Nanobody substitutions against a betaproteobacterial zinc-binding protein

The target is a zinc-binding protein from Betaproteobacteria: MRSRSLPLVYACSGCSSVAQAANHLAVKLDREGKAEMSCISGVGGGVRSLVKTARSGRPVLALDGCALACVKACLANAGVQPDIHLVLNQLGARKRYQADCSEAELAVADAVVTEAAEALQRKIGRAAGADVLVDS

The starting nanobody, numbered sequentially rather than by an antibody scheme, is: EVQLVESGGGLVQPGRSLTLSCAASGFTLSSIGVGWYRQAPGKQRELVAAIAKGRIVYIDSVRGRFTISRDNAKNSIYLQMNSLRPEDTALYYCARFGFDADGGLLEKYWGQGTQVTVSS

Co-folded model of the target and the binder:
Amino acid sequence: MRSRSLPLVYACSGCSSVAQAANHLAVKLDREGKAEMSCISGVGGGVRSLVKTARSGRPVLALDGCALACVKACLANAGVQPDIHLVLNQLGARKRYQADCSEAELAVADAVVTEAAEALQRKIGRAAGADVLVDS
Amino acid sequence: EVQLVESGGGLVQPGRSLTLSCAASGFTLSSIGVGWYRQAPGKQRELVAAIAKGRIVYIDSVRGRFTISRDNAKNSIYLQMNSLRPEDTALYYCARFGFDADGGLLEKYWGQGTQVTVSS
Repeated sequence: MRSRSLPLVYACSGCSSVAQAANHLAVKLDREGKAEMSCISGVGGGVRSLVKTARSGRPVLALDGCALACVKACLANAGVQPDIHLVLNQLGARKRYQADCSEAELAVADAVVTEAAEALQRKIGRAAGADVLVDS
Repeated sequence: EVQLVESGGGLVQPGRSLTLSCAASGFTLSSIGVGWYRQAPGKQRELVAAIAKGRIVYIDSVRGRFTISRDNAKNSIYLQMNSLRPEDTALYYCARFGFDADGGLLEKYWGQGTQVTVSS
């Protein structure tokens, strides 16, 4: 029921504050029904079914914590370019080890990430409308 | 052209107040996230305060001393800075974040900044 109606989201899984924030926000999007979170480790590891999902043509939101852009790199190795790529460090969240992002940093990242997912949902709606026009 | 122009900085003594202003042109502030950031010499730029999806947030070191506000009629944001301390010395920038009405990701845009120096 949900597979084609939602964008996909992939998130950084490293130990830094910004990587953990990316993961947290991806889970939040999934729980709220704004995106379907899929497994970046499976894409990076070449797991057949997860690469197939990434290559499905669904809009892709990639959440990286920092400029190393590991999520984007994993997707690129699978032949996928994200429709939106967000780097949380560039949204003002500071990269820290052994600490979390502040509530303020997370709130800013949350707002932008949520708007990105909603933008991709609207893109799915427009594409669905265009497909309908073709059959008429 | 998109512009954010910061003003209101200066040299002040500890314990005093300043009001920073940021005038936006080339886009409308009312539907997007906005924030104040600062960069001290030799440090990374850090968030100070933001208005995000109707929420107002502050970093811990300024909560209770700084107040962010937005005036949509003047297409401007402000930072009221009370009880200033030497560690607040920095170049202060305003920024926008979010998506435009057509769903395109807004480029984060920084002005030149306005210098705040707190010293005896």

Every structure and effect on binding described here is a computer prediction, not a measurement.

Round 1 is L105->R in CDR3, where the leucine rests against target L86. The variant is predicted to bind better and becomes the template. The arginine finds no lasting partner, but binder I32 now meets target A111 and E115, and binder A52 meets target V108. The benefit may be indirect, through a shift in how the loops settle on that helix.

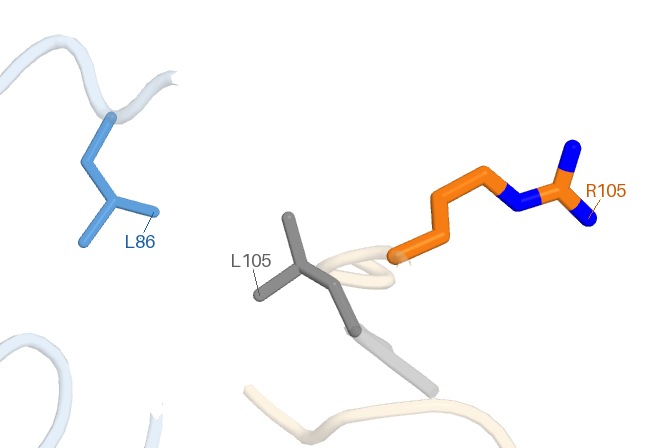
L105->R beside target L86, with the old side chain gray, the new one orange and target residues blue. The close-ups each come from a single predicted structure, whose polar contacts are dashed; some don't hold up in repeat predictions, and the text doesn't count them.

Round 2 tries A50->V + V57->L in CDR2. A50 grazes target V108, while V57 sits on target A104 and A107. Predicted binding is about the same, so the template stays. V50 reaches target A104 and V108, and L57 trades target A107 for E103. The extra bulk seems to redistribute contact without improving the fit.

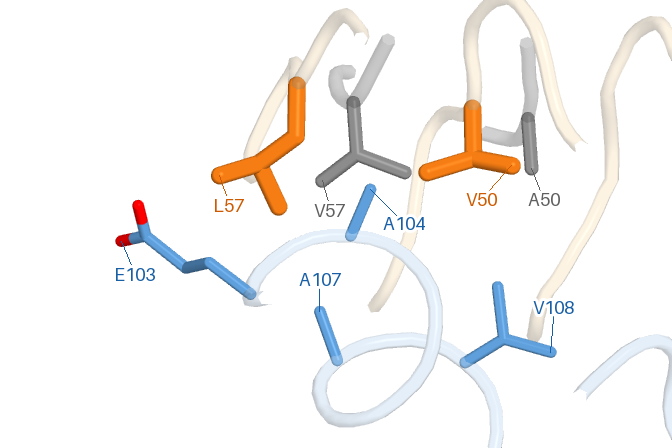
A50->V + V57->L with target E103, A104, A107 and V108.

Round 3 is L29->V + F99->V. L29 in CDR1 has no stable contact, whereas F99 in CDR3 lies against target I84, V112, E115 and A116. The pair is predicted to bind about equally well and is not kept. V29 remains uninvolved, and V99 retains target I84, V112 and A116. New contacts nearby, including a backbone hydrogen bond between binder G104 and target H85, may offset the missing ring.

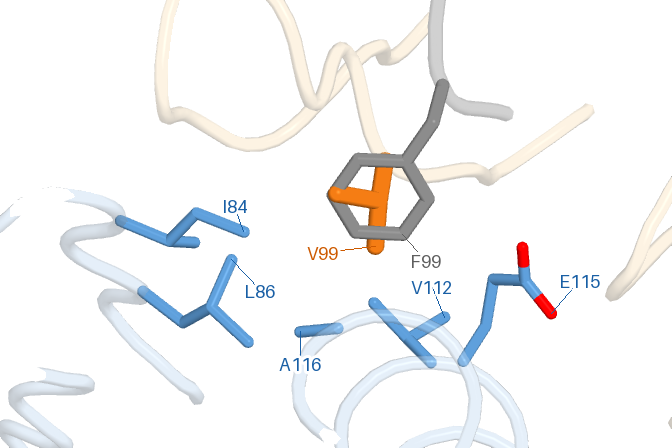
F99->V with target I84, L86, V112, E115 and A116.

Round 4, R55->F, replaces a CDR2 arginine that forms a salt bridge with target E103. It is predicted to bind worse and is dropped. The ring lands on target A107 and A111, while binder I32 and A52 lose their helix contacts. The new hydrophobic contact probably cannot repay those losses and the broken charge pair.

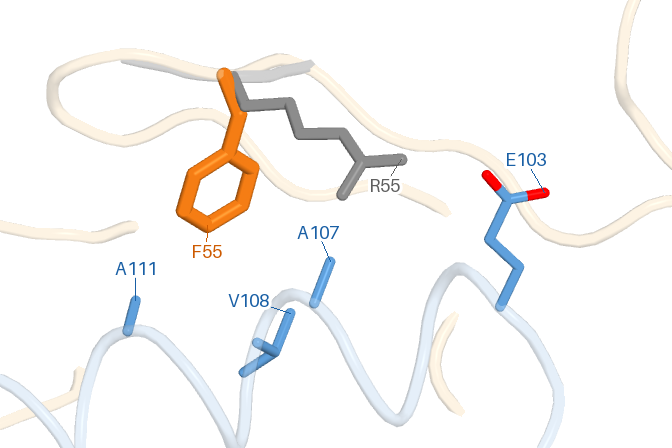
R55->F with target E103, A107, V108 and A111.

Round 5 makes A50->M, at the CDR2 alanine that just brushes target V108. The prediction is for worse binding, so alanine stays. Methionine does engage V108, but framework Y37 and L47 lose target G92 and E105, respectively. Since valine is tolerated here alongside V57->L, the longer side chain may be nudging its neighbors away.

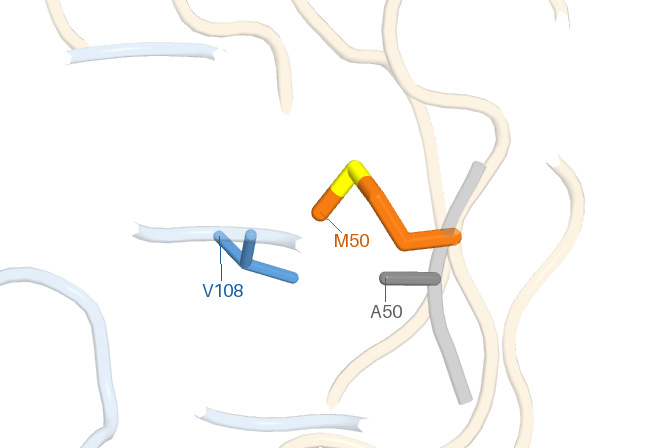
A50->M next to target V108.

Round 6 combines G33->T + K53->R. G33 in CDR1 has no regular partner, and K53 in CDR2 only skims target A111, T114 and E118. This design is predicted to bind better, and both substitutions join R105 in the template. T33 touches target V108. R53 lies on target A111 and forms salt bridges with E115 and E118, despite the nearby positive charge of target K34. Arginine's broad charged tip plausibly suits glutamates a helical turn apart, though neither substitution is tested alone.

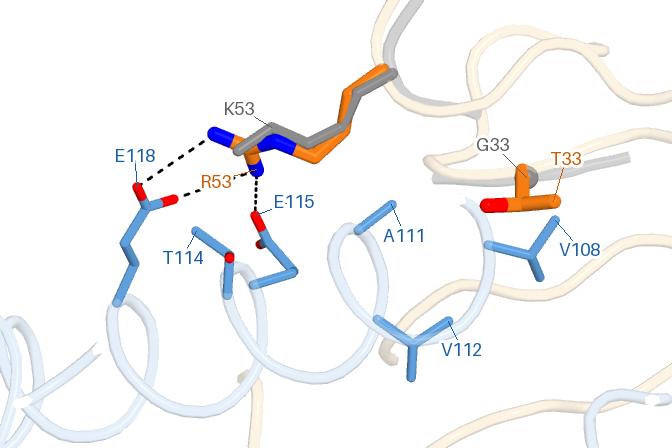
G33->T + K53->R with target V108, A111, E115 and E118.

Round 7 is F97->H in CDR3, where the phenyl ring contacts target L91 and V108. The variant is predicted to bind far worse and is discarded. Histidine keeps L91 but swaps V108 for V112, and binder I32 and T33 lose their hold on the helix. A polar ring is probably a poor match for this greasy patch.

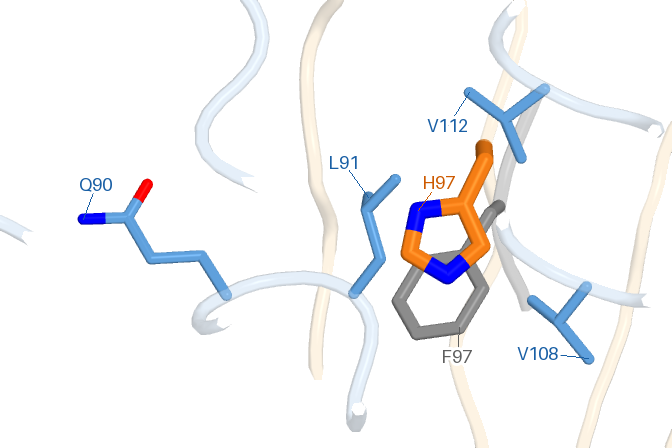
F97->H with target Q90, L91, V108 and V112.

Round 8 tests F97->H + F99->V, changing both the ring on target L91 and V108 and the ring on target I84, V112, E115 and A116. Predicted binding is far worse, and both phenylalanines stay. H97 holds only target L91, and V99 only target E115 and A116. Histidine alone causes a large drop, so it is the likelier culprit.

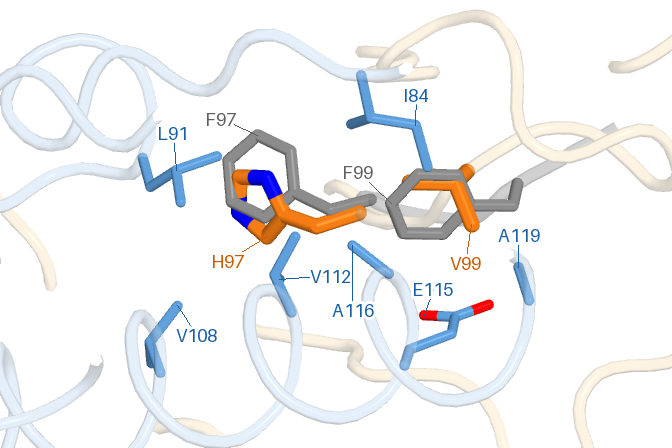
F97->H + F99->V with target I84, L91, V108, V112, E115 and A116.

Round 9 brings G104->L to a CDR3 glycine in marginal contact with target D83 and I84. Predicted binding hardly moves, and the template is unchanged. Leucine leans on target I84 and K123, perhaps too near the interface edge to add much.

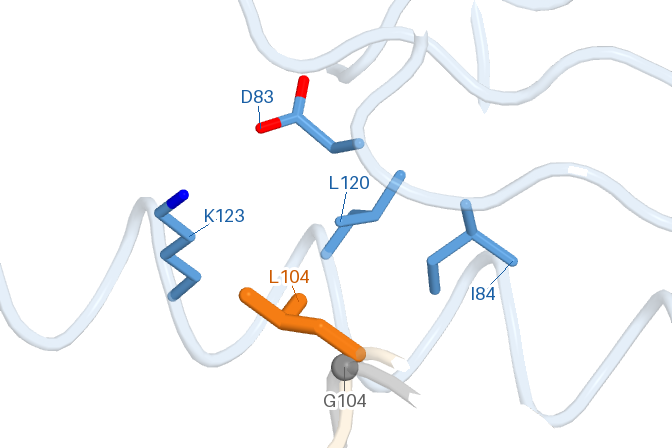
G104->L with target D83, I84, L120 and K123.

Round 10 is F99->V + L106->A, both in CDR3. F99 covers target I84, V112, E115 and A116, and L106 touches target L86 and V112. The pair is predicted to bind much like the template and is not adopted. V99 keeps the same partners, while A106 makes only glancing contact. New hydrogen bonds, from the backbones of binder V99 and G104 to target E115 and H85, may compensate.

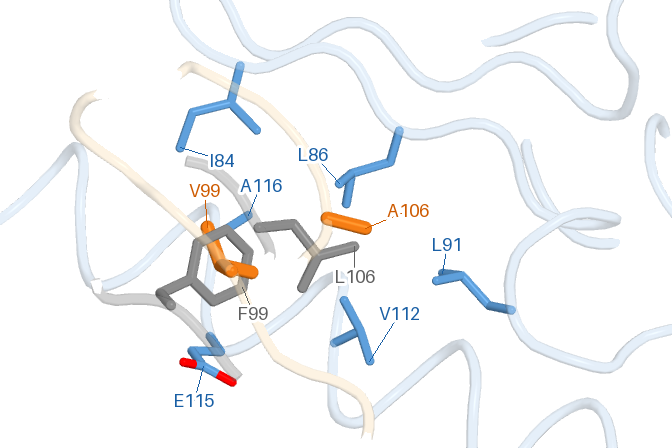
F99->V + L106->A with target I84, L86, L91, V112, E115 and A116.

Round 11, V57->A + F99->V, shrinks the CDR2 valine on target A104 and A107 along with that same CDR3 ring. It is predicted to bind worse and is set aside. A57 exchanges target A107 for E103, V99 keeps the ring's partners, and binder R53 loses its salt bridge to target E115. With F99->V tolerated in rounds 3 and 10, suspicion falls on the alanine, although it is not isolated.

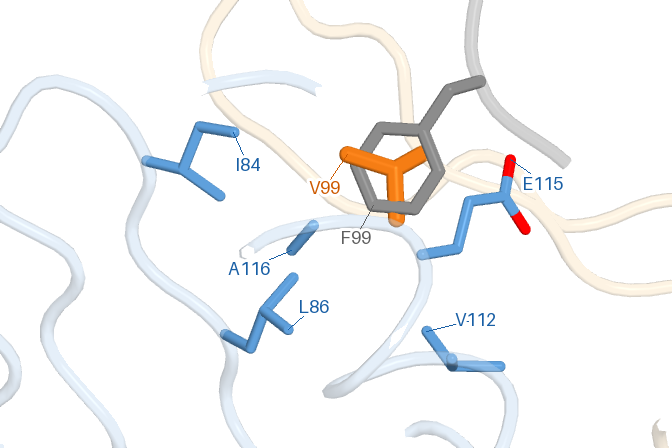
F99->V with target I84, L86, V112, E115 and A116.

Round 12 applies F97->L to the ring against target L91 and V108. Binding is predicted to be worse, so F97 remains. Leucine touches target V112 instead, and binder I32 and T33 again lose helix contacts. Hydrophobicity alone seems insufficient, and the ring's size and shape probably matter too.

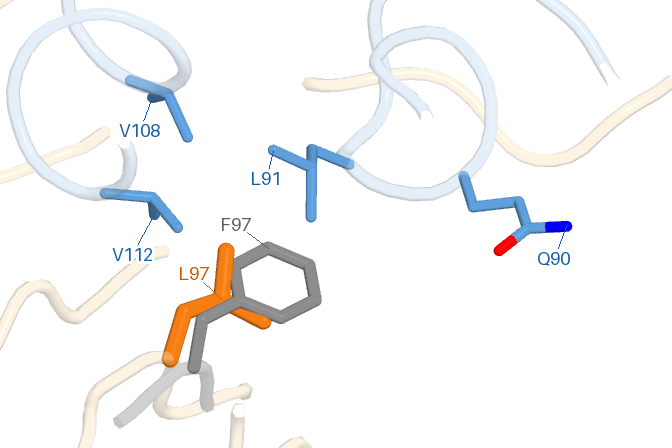
F97->L with target Q90, L91, V108 and V112.

Round 13 is G103->L, at a CDR3 glycine that scarcely reaches target I84 and A119. The result is predicted to bind worse and is not kept. Leucine finds no stable partner, and binder I32 loses target V112 and E115. Local contacts explain little here, though the loop may need glycine's flexibility.

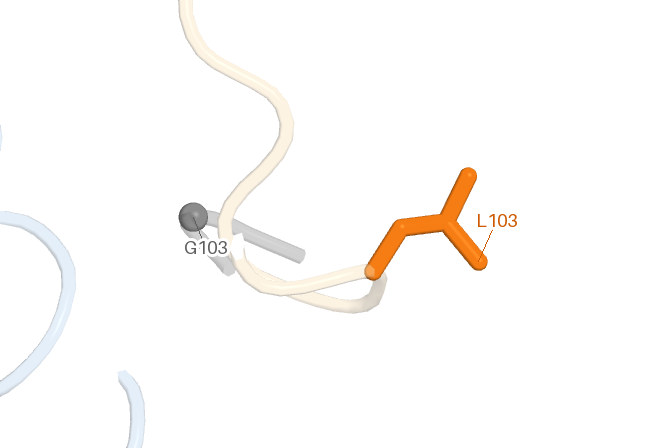
G103->L, with the old binder laid onto the new pose and no target residue close enough to draw.

Round 14 tries A52->L in CDR2, where alanine lightly brushes target A107, V108 and A111. Predicted binding is essentially unchanged, and alanine stays. Leucine sits more firmly on A107 and V108, but binder T33 loses target V108 and binder R53 loses target A111, which looks like an even trade.

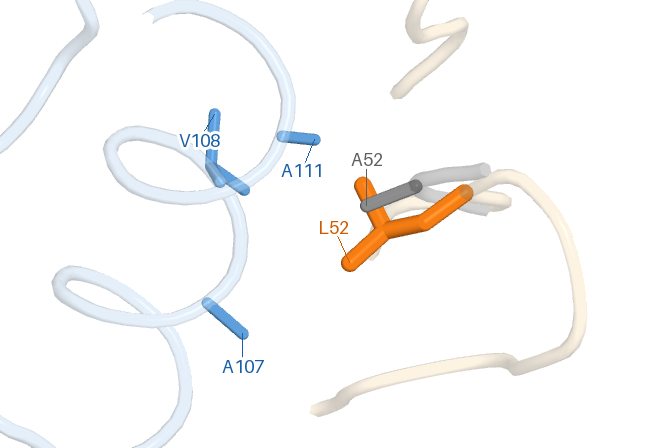
A52->L with target A107, V108 and A111.

Round 15 makes V57->M, at the valine resting on target A104 and A107. It is predicted to bind worse and is rejected. Methionine keeps both alanines, yet binder I32 and T33 lose their helix contacts. A long, flexible chain may seat the binder less well than branched valine or leucine.

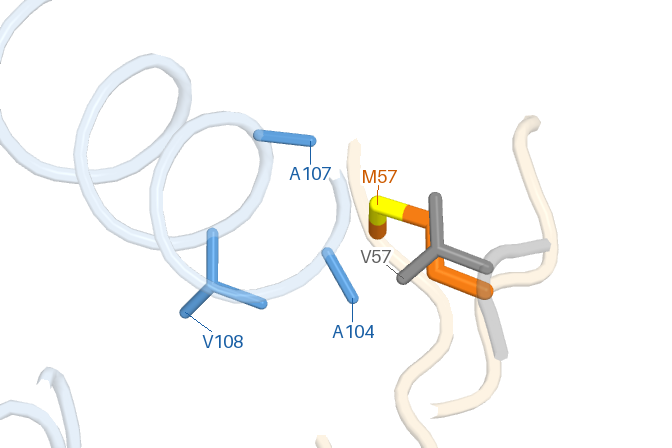
V57->M with target A104, A107 and V108.

Round 16 is F99->Y + L106->I. F99 lies on target I84, V112, E115 and A116, and L106 on target L86 and V112. The prediction is far worse binding, and neither is kept. Both new side chains lose V112, and framework Y37 loses its hydrogen bond to the backbone of target L91. The added hydroxyl or the altered branching could be displacing the binder, but their effects cannot be separated.

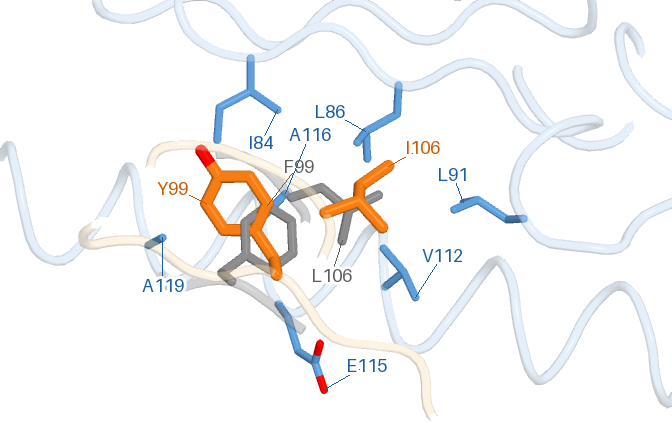
F99->Y + L106->I with target I84, L86, L91, V112, A116 and A119.

The best design is the round 6 template, G33->T + K53->R + L105->R, which has a confidently modelled interface and is predicted to bind far better than the start: EVQLVESGGGLVQPGRSLTLSCAASGFTLSSITVGWYRQAPGKQRELVAAIARGRIVYIDSVRGRFTISRDNAKNSIYLQMNSLRPEDTALYYCARFGFDADGGRLEKYWGQGTQVTVSS

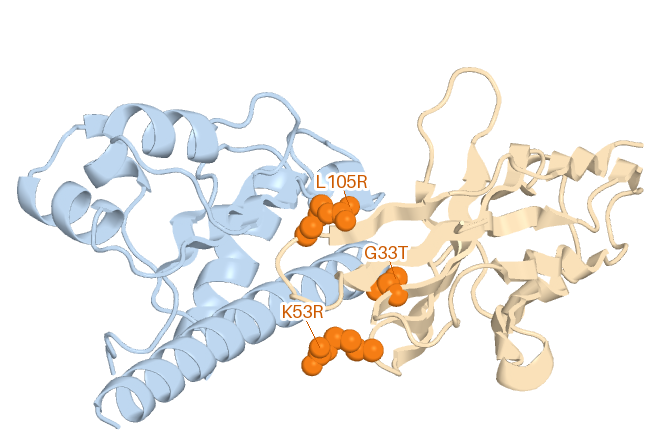
The final complex, with the target pale blue, the binder pale orange and side chains that differ from the start as orange spheres.

The predictions favor a binder that covers the target's hydrophobic surface at I84, L86, L91, V108 and V112 and offers positive charges to the glutamates beside it. On the binder, that means phenylalanine at 97, arginine at 55 for target E103, and arginine at 53 for target E115 and E118, together with threonine at 33. Position 57 suits a medium, branched hydrophobic residue, and arginine is preferred to leucine at 105 despite making no lasting contact. Binder I32, Y37, L47, F99 and L106 complete the interface, along with a hydrogen bond from binder K108 to target Q90. Positions 99 and 106 tolerate smaller nonpolar residues in some combinations.

The predictions argue against histidine or leucine at binder position 97, phenylalanine at 55, methionine at 50 or 57, leucine at 103, and the pairs V57->A + F99->V and F99->Y + L106->I. Extra hydrophobic bulk at 52 or 104 adds local contact without improving predicted binding.